Scientist: How does a binder grip a site that combines a strand's hydrogen-bonding backbone with greasy and charged side chains? The target is a putative U6 snRNA-associated Sm-like protein from Theileria annulata.

Its sequence: MENSSPSAYISSITRKPVLVKLNNGSDFTGTLASLDERMNLAMENTCEYLDGVLVKSYGDAFIRGNNGIFKLYINF

The starting 82-residue minibinder: EPFTFEYDFDPNEDSISIDEIKEMIKKFAKDNGVDAEPVLKLLEKVLEKEGGEGKKKKVSPSDALKLLMEAIALFIEEQAQQ

Predicted starting complex, target first:
């Protein structure tokens, strides 16, 4: 049984489950893959919810920081 | 047991002081029932890597989030090794 991770090294940003809340009422769940200085988020396994209802599933998603992100929840 | 960190963006602020980042760590520790001091020490280590003279520097919200995530991730890693 192979139990090793193929990745030997990752950046200081760890891949963590996140919930991203936007001012327009959308929530995005997914895995945070990267973050840049403009608060643009690269996410994986991303789902969009409106009022708690799943409205769209994405694979990889890019959320621009200027889309009104107001809160992040990060599970370590 | 998972640890949860909440990060609130203030649309009226475009910079965050190191002291404010320390307060966010204290809130994280309180919310998760852990001692803040080890996390604060790890933040200091992260700040040395960035080459900053902590208290006087203000950083962008994205940089503040990166510093917080790194310090918290290091803390969680240390807890898992005990």
């Amino acid at each position: 049984m192979e139990n090793s991770s193929p990745s030997a090294y990752i950046s200081s940003i760890t891949r963590k489950p996140v919930l991203v809340k936007l001012n327009n009422g959308s929530d995005f769940t997914g895995t945070l893959a990267s973050l840049d200085e403009r608060m643009n988020l690269a996410m994986e396994n991303t789902c969009e919810y409106l009022d708690g209802v799943l409205v769209k599933s994405y694979g990889d998603a890019f959320i621009r920081g200027n889309n009104g992100i107001f809160k992040l929840y990060i599970n370590f | 047991e998972p640890f949860t960190f909440e990060y609130d963006f203030d649309p009226n602020e475009d910079s965050i002081s190191i002291d404010e980042i320390k307060e966010m760590i204290k809130k994280f520790a309180k919310d998760n029932g852990v001692d803040a001091e080890p996390v604060l020490k790890l933040l200091e280590k992260v700040l040395e890597k960035e080459g900053g003279e902590g208290k006087k520097k203000k950083v962008s919200p994205s940089d503040a989030l990166k510093l917080l995530m790194e310090a918290i991730a290091l803390f969680i890693e240390e807890q898992a090794q005990q």

Colleague: The structures and binding effects are all computed estimates, untested by experiment. Each step mutates the incumbent, the best design so far.

Scientist: Binder Tyr7 lies against target Met39 and pairs backbones with target Leu72. Would you expect Y7H to loosen the hold?

Colleague: Yes, the predicted hold loosens greatly, and no reliable pose emerges. Histidine is probably too small and polar to cover that methionine.

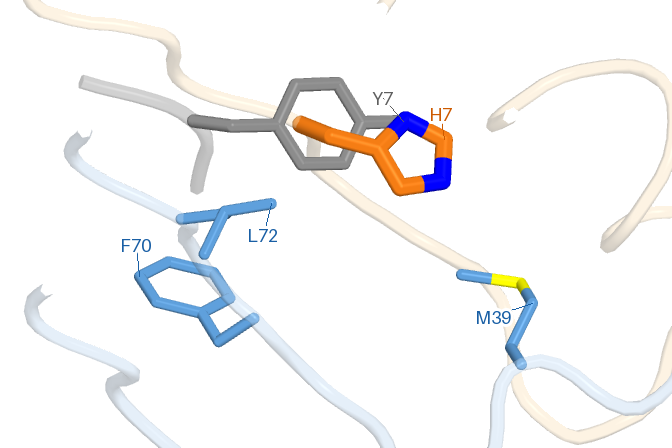
Y7H, with the old side chain gray, the new orange, and target Met39, Phe70 and Leu72 blue. The close-ups each come from a single predicted structure, whose polar contacts are dashed; the description keeps to bonds found in a majority of the models.

Scientist: Binder Phe9 touches target Met39 and Ile69 through Leu72, while binder Leu65 touches target Leu35 and Met39. Might F9M with L65W weaken predicted binding?

Colleague: Yes, it is predicted to be much weaker, with no dependable pose. Tryptophan may crowd the interface, though neither mutation is isolated.

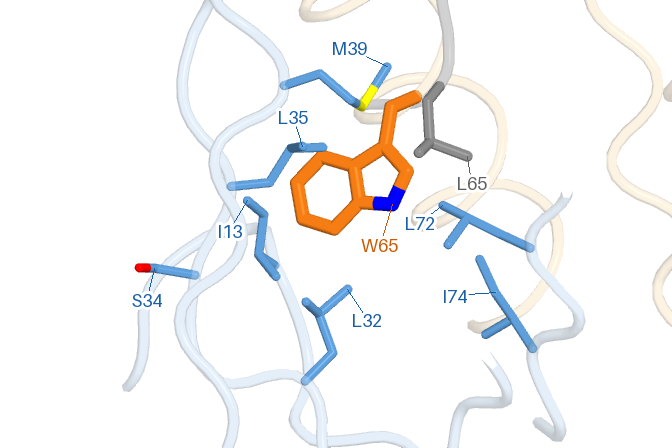
L65W overlaid on the earlier pose, near target Leu35, Met39 and Ile74.

Scientist: Binder Lys66 meets target Ile13 and Leu35, and binder Met69 meets target Ile74 and Phe76. Does K66F with M69L retain, exceed or fall short of the incumbent's modelled binding?

Colleague: It falls far short in the model. The phenylalanine spreads over target Pro6, Tyr9, Ile10 and Leu35 through Glu37, but the leucine reaches only target Ile13. Losing methionine's long reach may outweigh the added contacts.

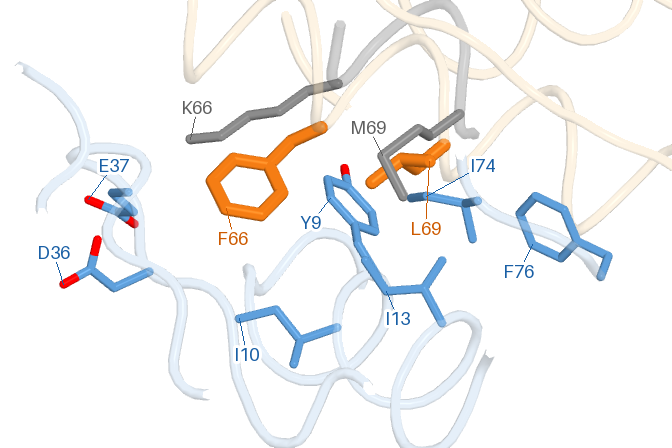
K66F and M69L with target Tyr9, Ile13, Ile74 and Phe76.

Scientist: Binder Ser60 has no steady target contact, and binder Glu70 grazes target Ser12. Is S60A with E70M predicted to bind better?

Colleague: No, it is predicted comparable, so the starting design stays. The methionine settles against target Tyr9 and Ile13 without evident benefit.

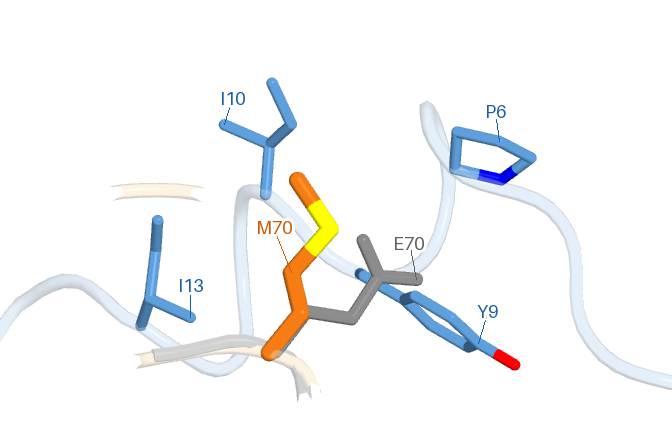
E70M near target Tyr9 and Ile13, with the old binder overlaid on the new pose.

Scientist: Binder Phe9, beside target Met39, also pairs backbones with target Phe70. Would you expect F9H to loosen the hold?

Colleague: No, the predicted hold tightens, and F9H is carried forward. Histidine keeps the backbone bond and contacts with target Met39, Ile69 and Phe70, but leaves Lys71 and Leu72. A smaller, polar ring may suit this strand end, though the contacts don't explain the gain.

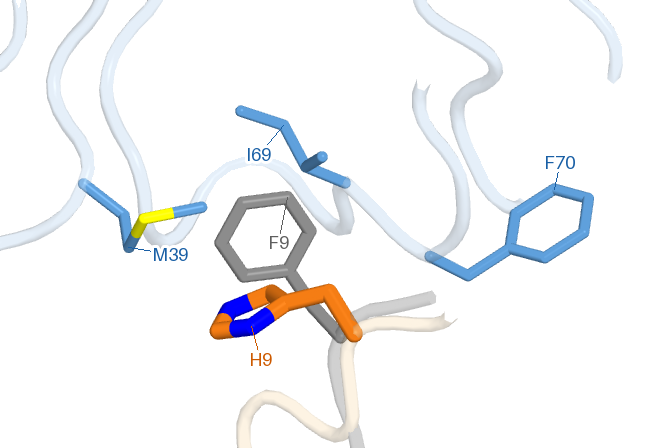
F9H near target Met39, Ile69 and Phe70, with the old binder overlaid on the new pose.

Scientist: Binder Phe5 pairs backbones with target Ile74 and leans on target Phe76, while binder Val46 lacks steady target contact. Could F5Y with V46G make a weaker binder in the model?

Colleague: Yes, a far weaker one by prediction. Tyrosine keeps the backbone bond but loses target Phe76, and contacts shift along the binder's third helix. The hydroxyl may be unwelcome, or glycine may destabilize the second helix.

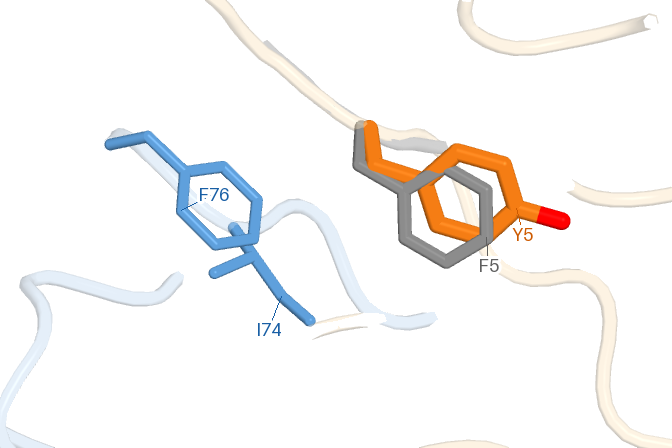
F5Y with target Ile74 and Phe76.

Scientist: Binder Met69 now touches target Ile13, Ile74 and Phe76, and binder Glu50 has no steady target partner. Does E50D with M69K match, beat or trail the incumbent's predicted binding?

Colleague: It is predicted to trail badly, with no trustworthy pose. Placing lysine's charge among hydrophobic residues is the likelier cause.

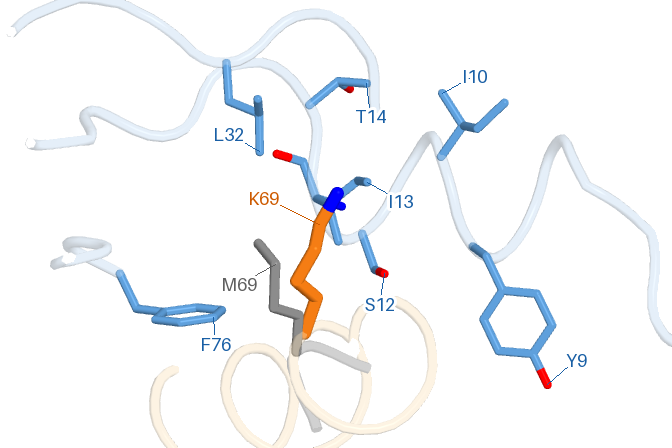
M69K overlaid on the earlier pose, near target Ile13 and Phe76.

Scientist: Binder Ser62 hydrogen-bonds to target Glu37's backbone and touches target Met39, while binder Lys66 meets target Tyr9 and Leu35. Is S62D with K66Y predicted to be better?

Colleague: No, it is predicted far worse, and its placement is uncertain. Aspartate may repel target Asp36 and Glu37, or tyrosine may fit poorly.

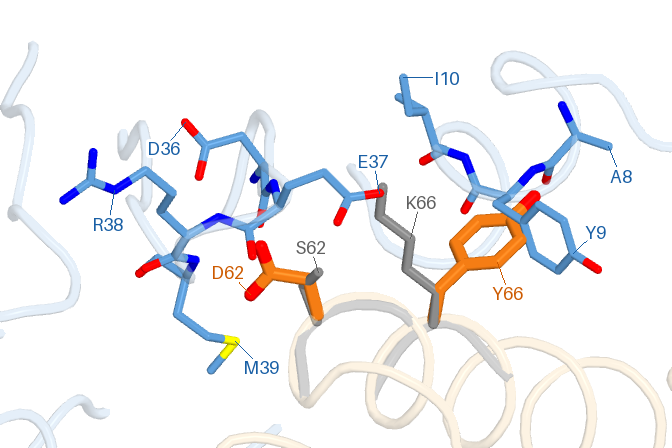
S62D and K66Y overlaid on the earlier pose, near target Tyr9, Asp36 and Glu37.

Scientist: Binder Glu6 forms a salt bridge with target Lys71 and touches target Tyr73. Would you expect E6R, with V46A away from the interface, to loosen the hold?

Colleague: Yes, the modelled hold loosens sharply, leaving no reliable pose. Reversing the charge plausibly turns attraction into repulsion, although V46A may contribute.

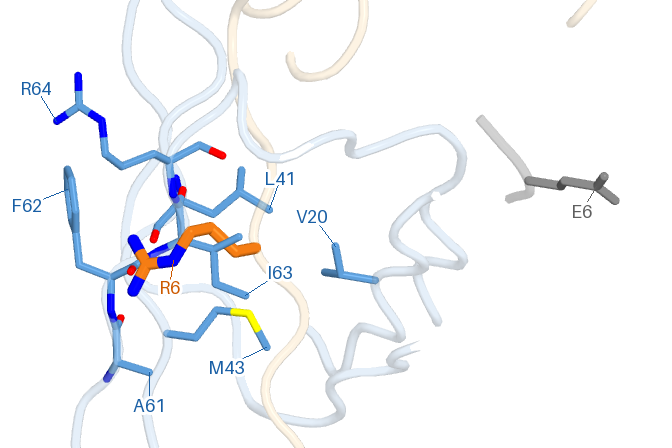
E6R overlaid on the earlier pose, with target Phe62, Ile63 and Arg64.

Scientist: Binder Phe5 rests on target Phe76, and binder Asp8 forms a salt bridge with target Lys71. I wonder whether F5L with D8E weakens predicted binding.

Colleague: It is predicted stronger, in fact, and both mutations join the incumbent. Leucine keeps its backbone bond and trades target Phe76 for packing against Ile74. Glutamate lies along target Ile69 and Lys71 without the bridge. Binder His9 also gains a hydrogen bond to target Gly65's backbone, so the strand may sit better, though neither mutation earns sole credit.

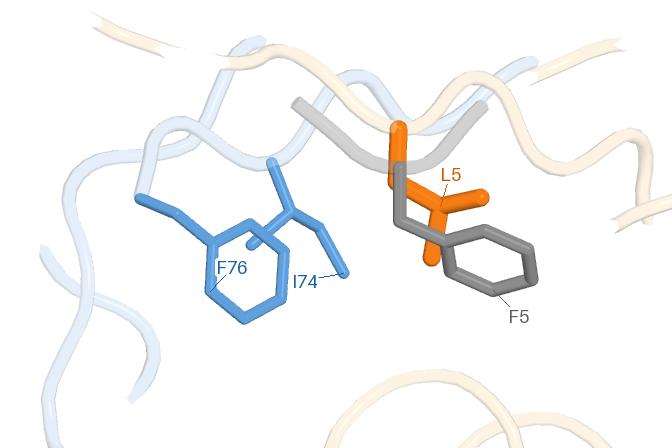
F5L with target Ile74 and Phe76.

Scientist: Binder Ser62 sits against target Glu37 and Met39. Does S62Y retain, exceed or fall short of the incumbent's computed binding?

Colleague: It retains the computed binding and isn't adopted. Tyrosine covers target Leu35 through Glu37, but binder Leu65 loses target Met39 and binder Lys66 loses target Leu35. Gains and losses seem to cancel.

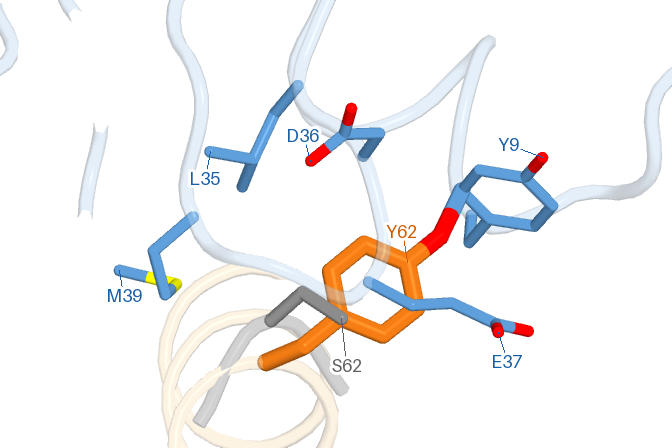
S62Y with target Leu35, Asp36, Glu37 and Met39.

Scientist: Binder Lys66 touches target Leu35. Is K66R predicted to be the better binder?

Colleague: No, it is predicted equivalent, so lysine stays. Arginine keeps that contact and adds a hydrogen bond to the same residue's backbone. Either long, positive side chain apparently serves.

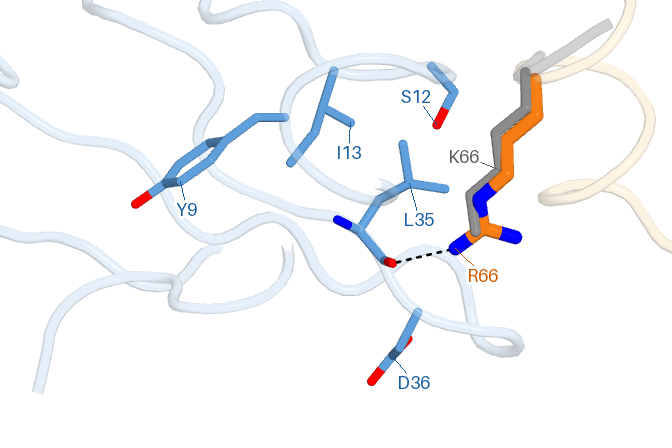
K66R with target Tyr9, Ile13 and Leu35.

Scientist: Binder Pro11 nestles against target Asn66, Gly68 and Ile69, with binder Lys66 still on target Leu35. Would you expect P11D with K66F to loosen the hold?

Colleague: Yes, the predicted hold loosens. Phenylalanine adds target Tyr9 and Ile13, but aspartate only brushes the target, and binder His9 loses its bond to target Gly65. Proline's rigidity may help seat that region.

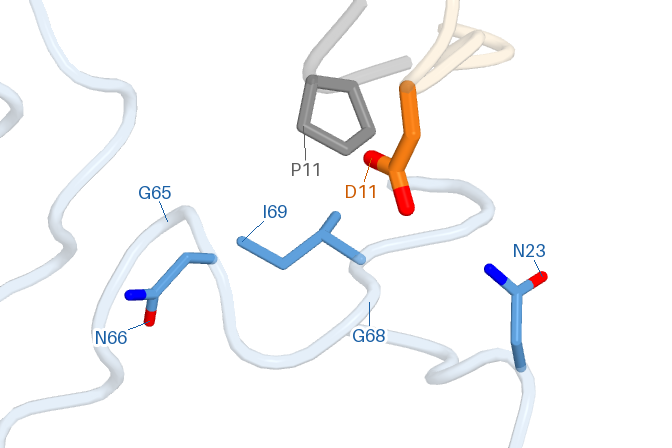
P11D with target Gly65, Asn66, Gly68 and Ile69.

Scientist: Binder Glu1 has no steady target contact, and binder Tyr7 lies on target Met39. Might E1S with Y7F weaken modelled binding?

Colleague: No, modelled binding strengthens, and both are kept. Serine reaches target Phe76, while phenylalanine preserves the contact with target Met39 and the backbone bond to target Leu72. The new terminal contact may help, as may shedding a hydroxyl beside a greasy surface.

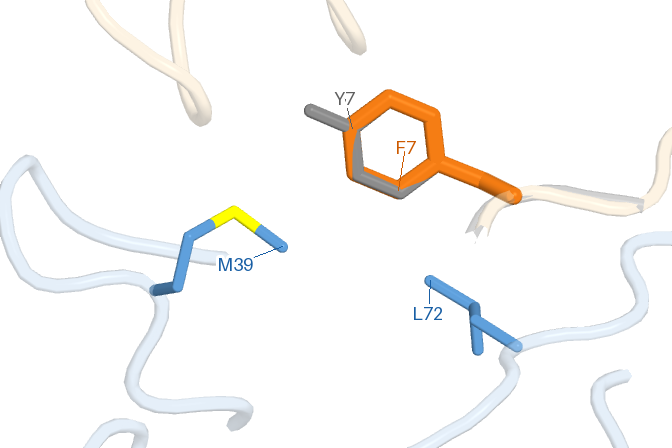
Y7F with target Met39 and Leu72.

Scientist: Binder Glu6 bridges to target Lys71, and binder Ile72 touches target Phe76. Does E6D with I72L equal, surpass or fall short of the incumbent's predicted binding?

Colleague: It is predicted to fall short. Leucine still meets target Phe76 and aspartate touches target Tyr73, but the salt bridge disappears. Aspartate is probably too short.

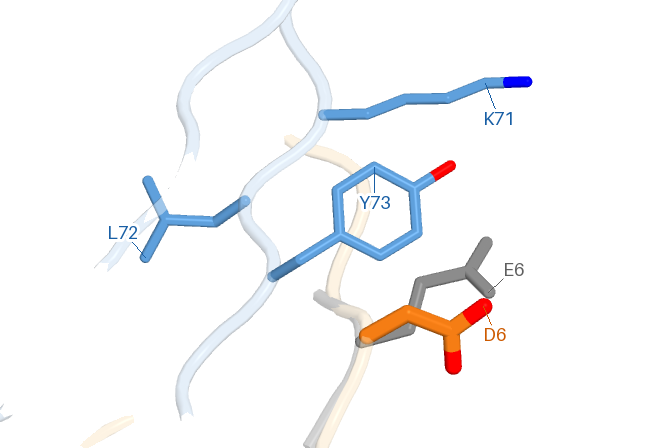
E6D with target Lys71 and Tyr73.

Scientist: Binder Leu65 presses on target Met39 and Ile74, while binder Ala73 skims target Ser12 and Phe76. Is L65K with A73L predicted to bind better?

Colleague: No, it is predicted far worse, without a dependable pose. Burying lysine is probably costly, and the larger leucine could add crowding.

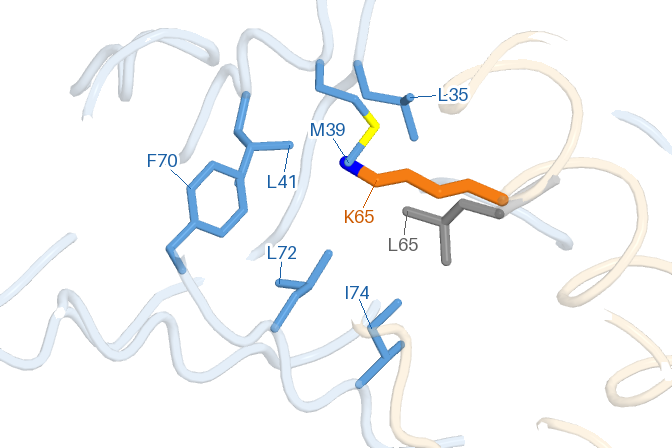
L65K overlaid on the earlier pose, near target Leu35, Met39 and Ile74.

Scientist: Binder Ser62 touches target Glu37 and Met39, and binder Glu70 grazes target Ser12. Would you expect S62K with E70L to loosen the hold?

Colleague: Yes, the computed hold loosens. Lysine forms a salt bridge with target Glu37 and leucine finds target Tyr9, yet binder Leu65 and Lys66 lose target Met39 and Leu35, respectively. S62Y tolerates those same losses, so they don't fully explain this.

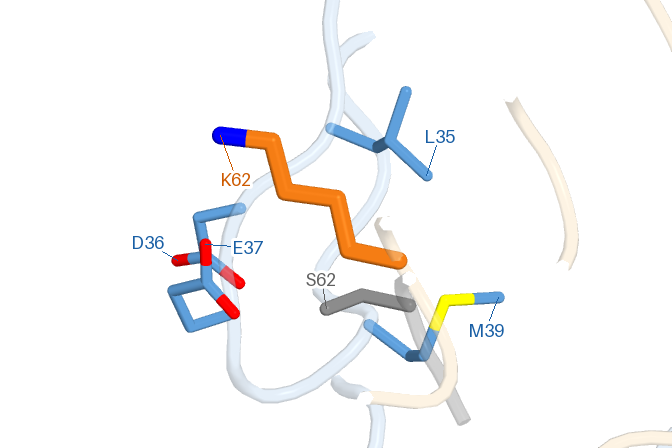
S62K with target Leu35, Glu37 and Met39.

Scientist: Binder Leu5 pairs backbones with target Ile74, and binder Glu6 engages target Lys71 and Tyr73. Could L5I with E6W weaken predicted binding?

Colleague: Yes, it is predicted much weaker. Isoleucine touches target Ile74 and Phe76, and tryptophan covers target Lys71 and Tyr73. However, the salt bridge goes, as does binder Thr4's hydrogen bond to target Asn75. Packing apparently cannot replace those polar links.

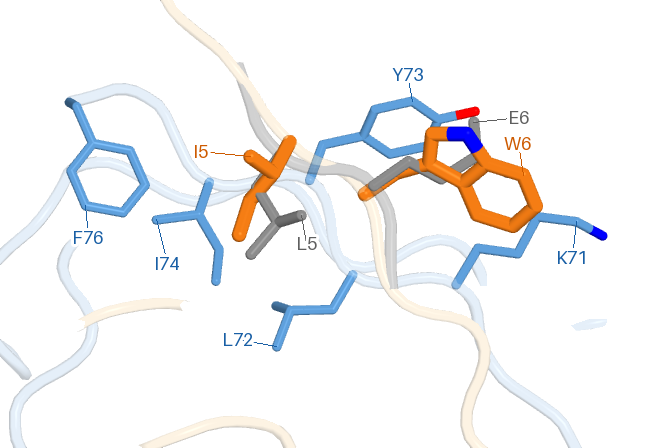
L5I and E6W with target Lys71, Tyr73, Ile74 and Phe76.

Scientist: Which design comes out best overall?

Colleague: The one carrying E1S, F5L, Y7F, D8E and F9H, predicted to bind far better than the start.

Its sequence: SPFTLEFEHDPNEDSISIDEIKEMIKKFAKDNGVDAEPVLKLLEKVLEKEGGEGKKKKVSPSDALKLLMEAIALFIEEQAQQ

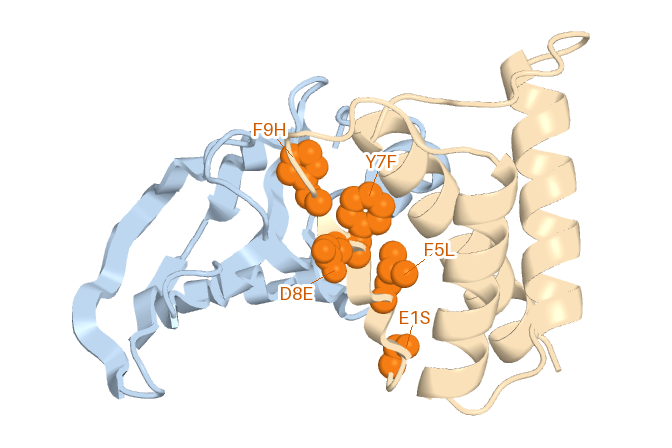
The final complex, with the target pale blue, the binder pale orange and the changed side chains as orange spheres.

Scientist: What does this target want from a binder?

Colleague: The predictions favor a binder strand whose positions 3, 5, 7 and 9 pair backbones with target Phe76, Ile74, Leu72 and Phe70. On the binder, they favor histidine at 9, proline at 11 and, at 6, a glutamate long enough to reach target Lys71. Binder Ser1, Leu5, Phe7 and Glu8 are favored too, although their support comes from paired mutations.

On the binder's third helix, the predictions favor hydrophobic Leu65 and Met69 over target Met39, Ile74, Ile13 and Phe76. Binder position 62 accepts serine or tyrosine, and 66 lysine or arginine. Mostly from paired mutations, they discourage charges at binder positions 62, 65 and 69, aromatic rings at 66, histidine at 7, and giving up the salt bridge at 6.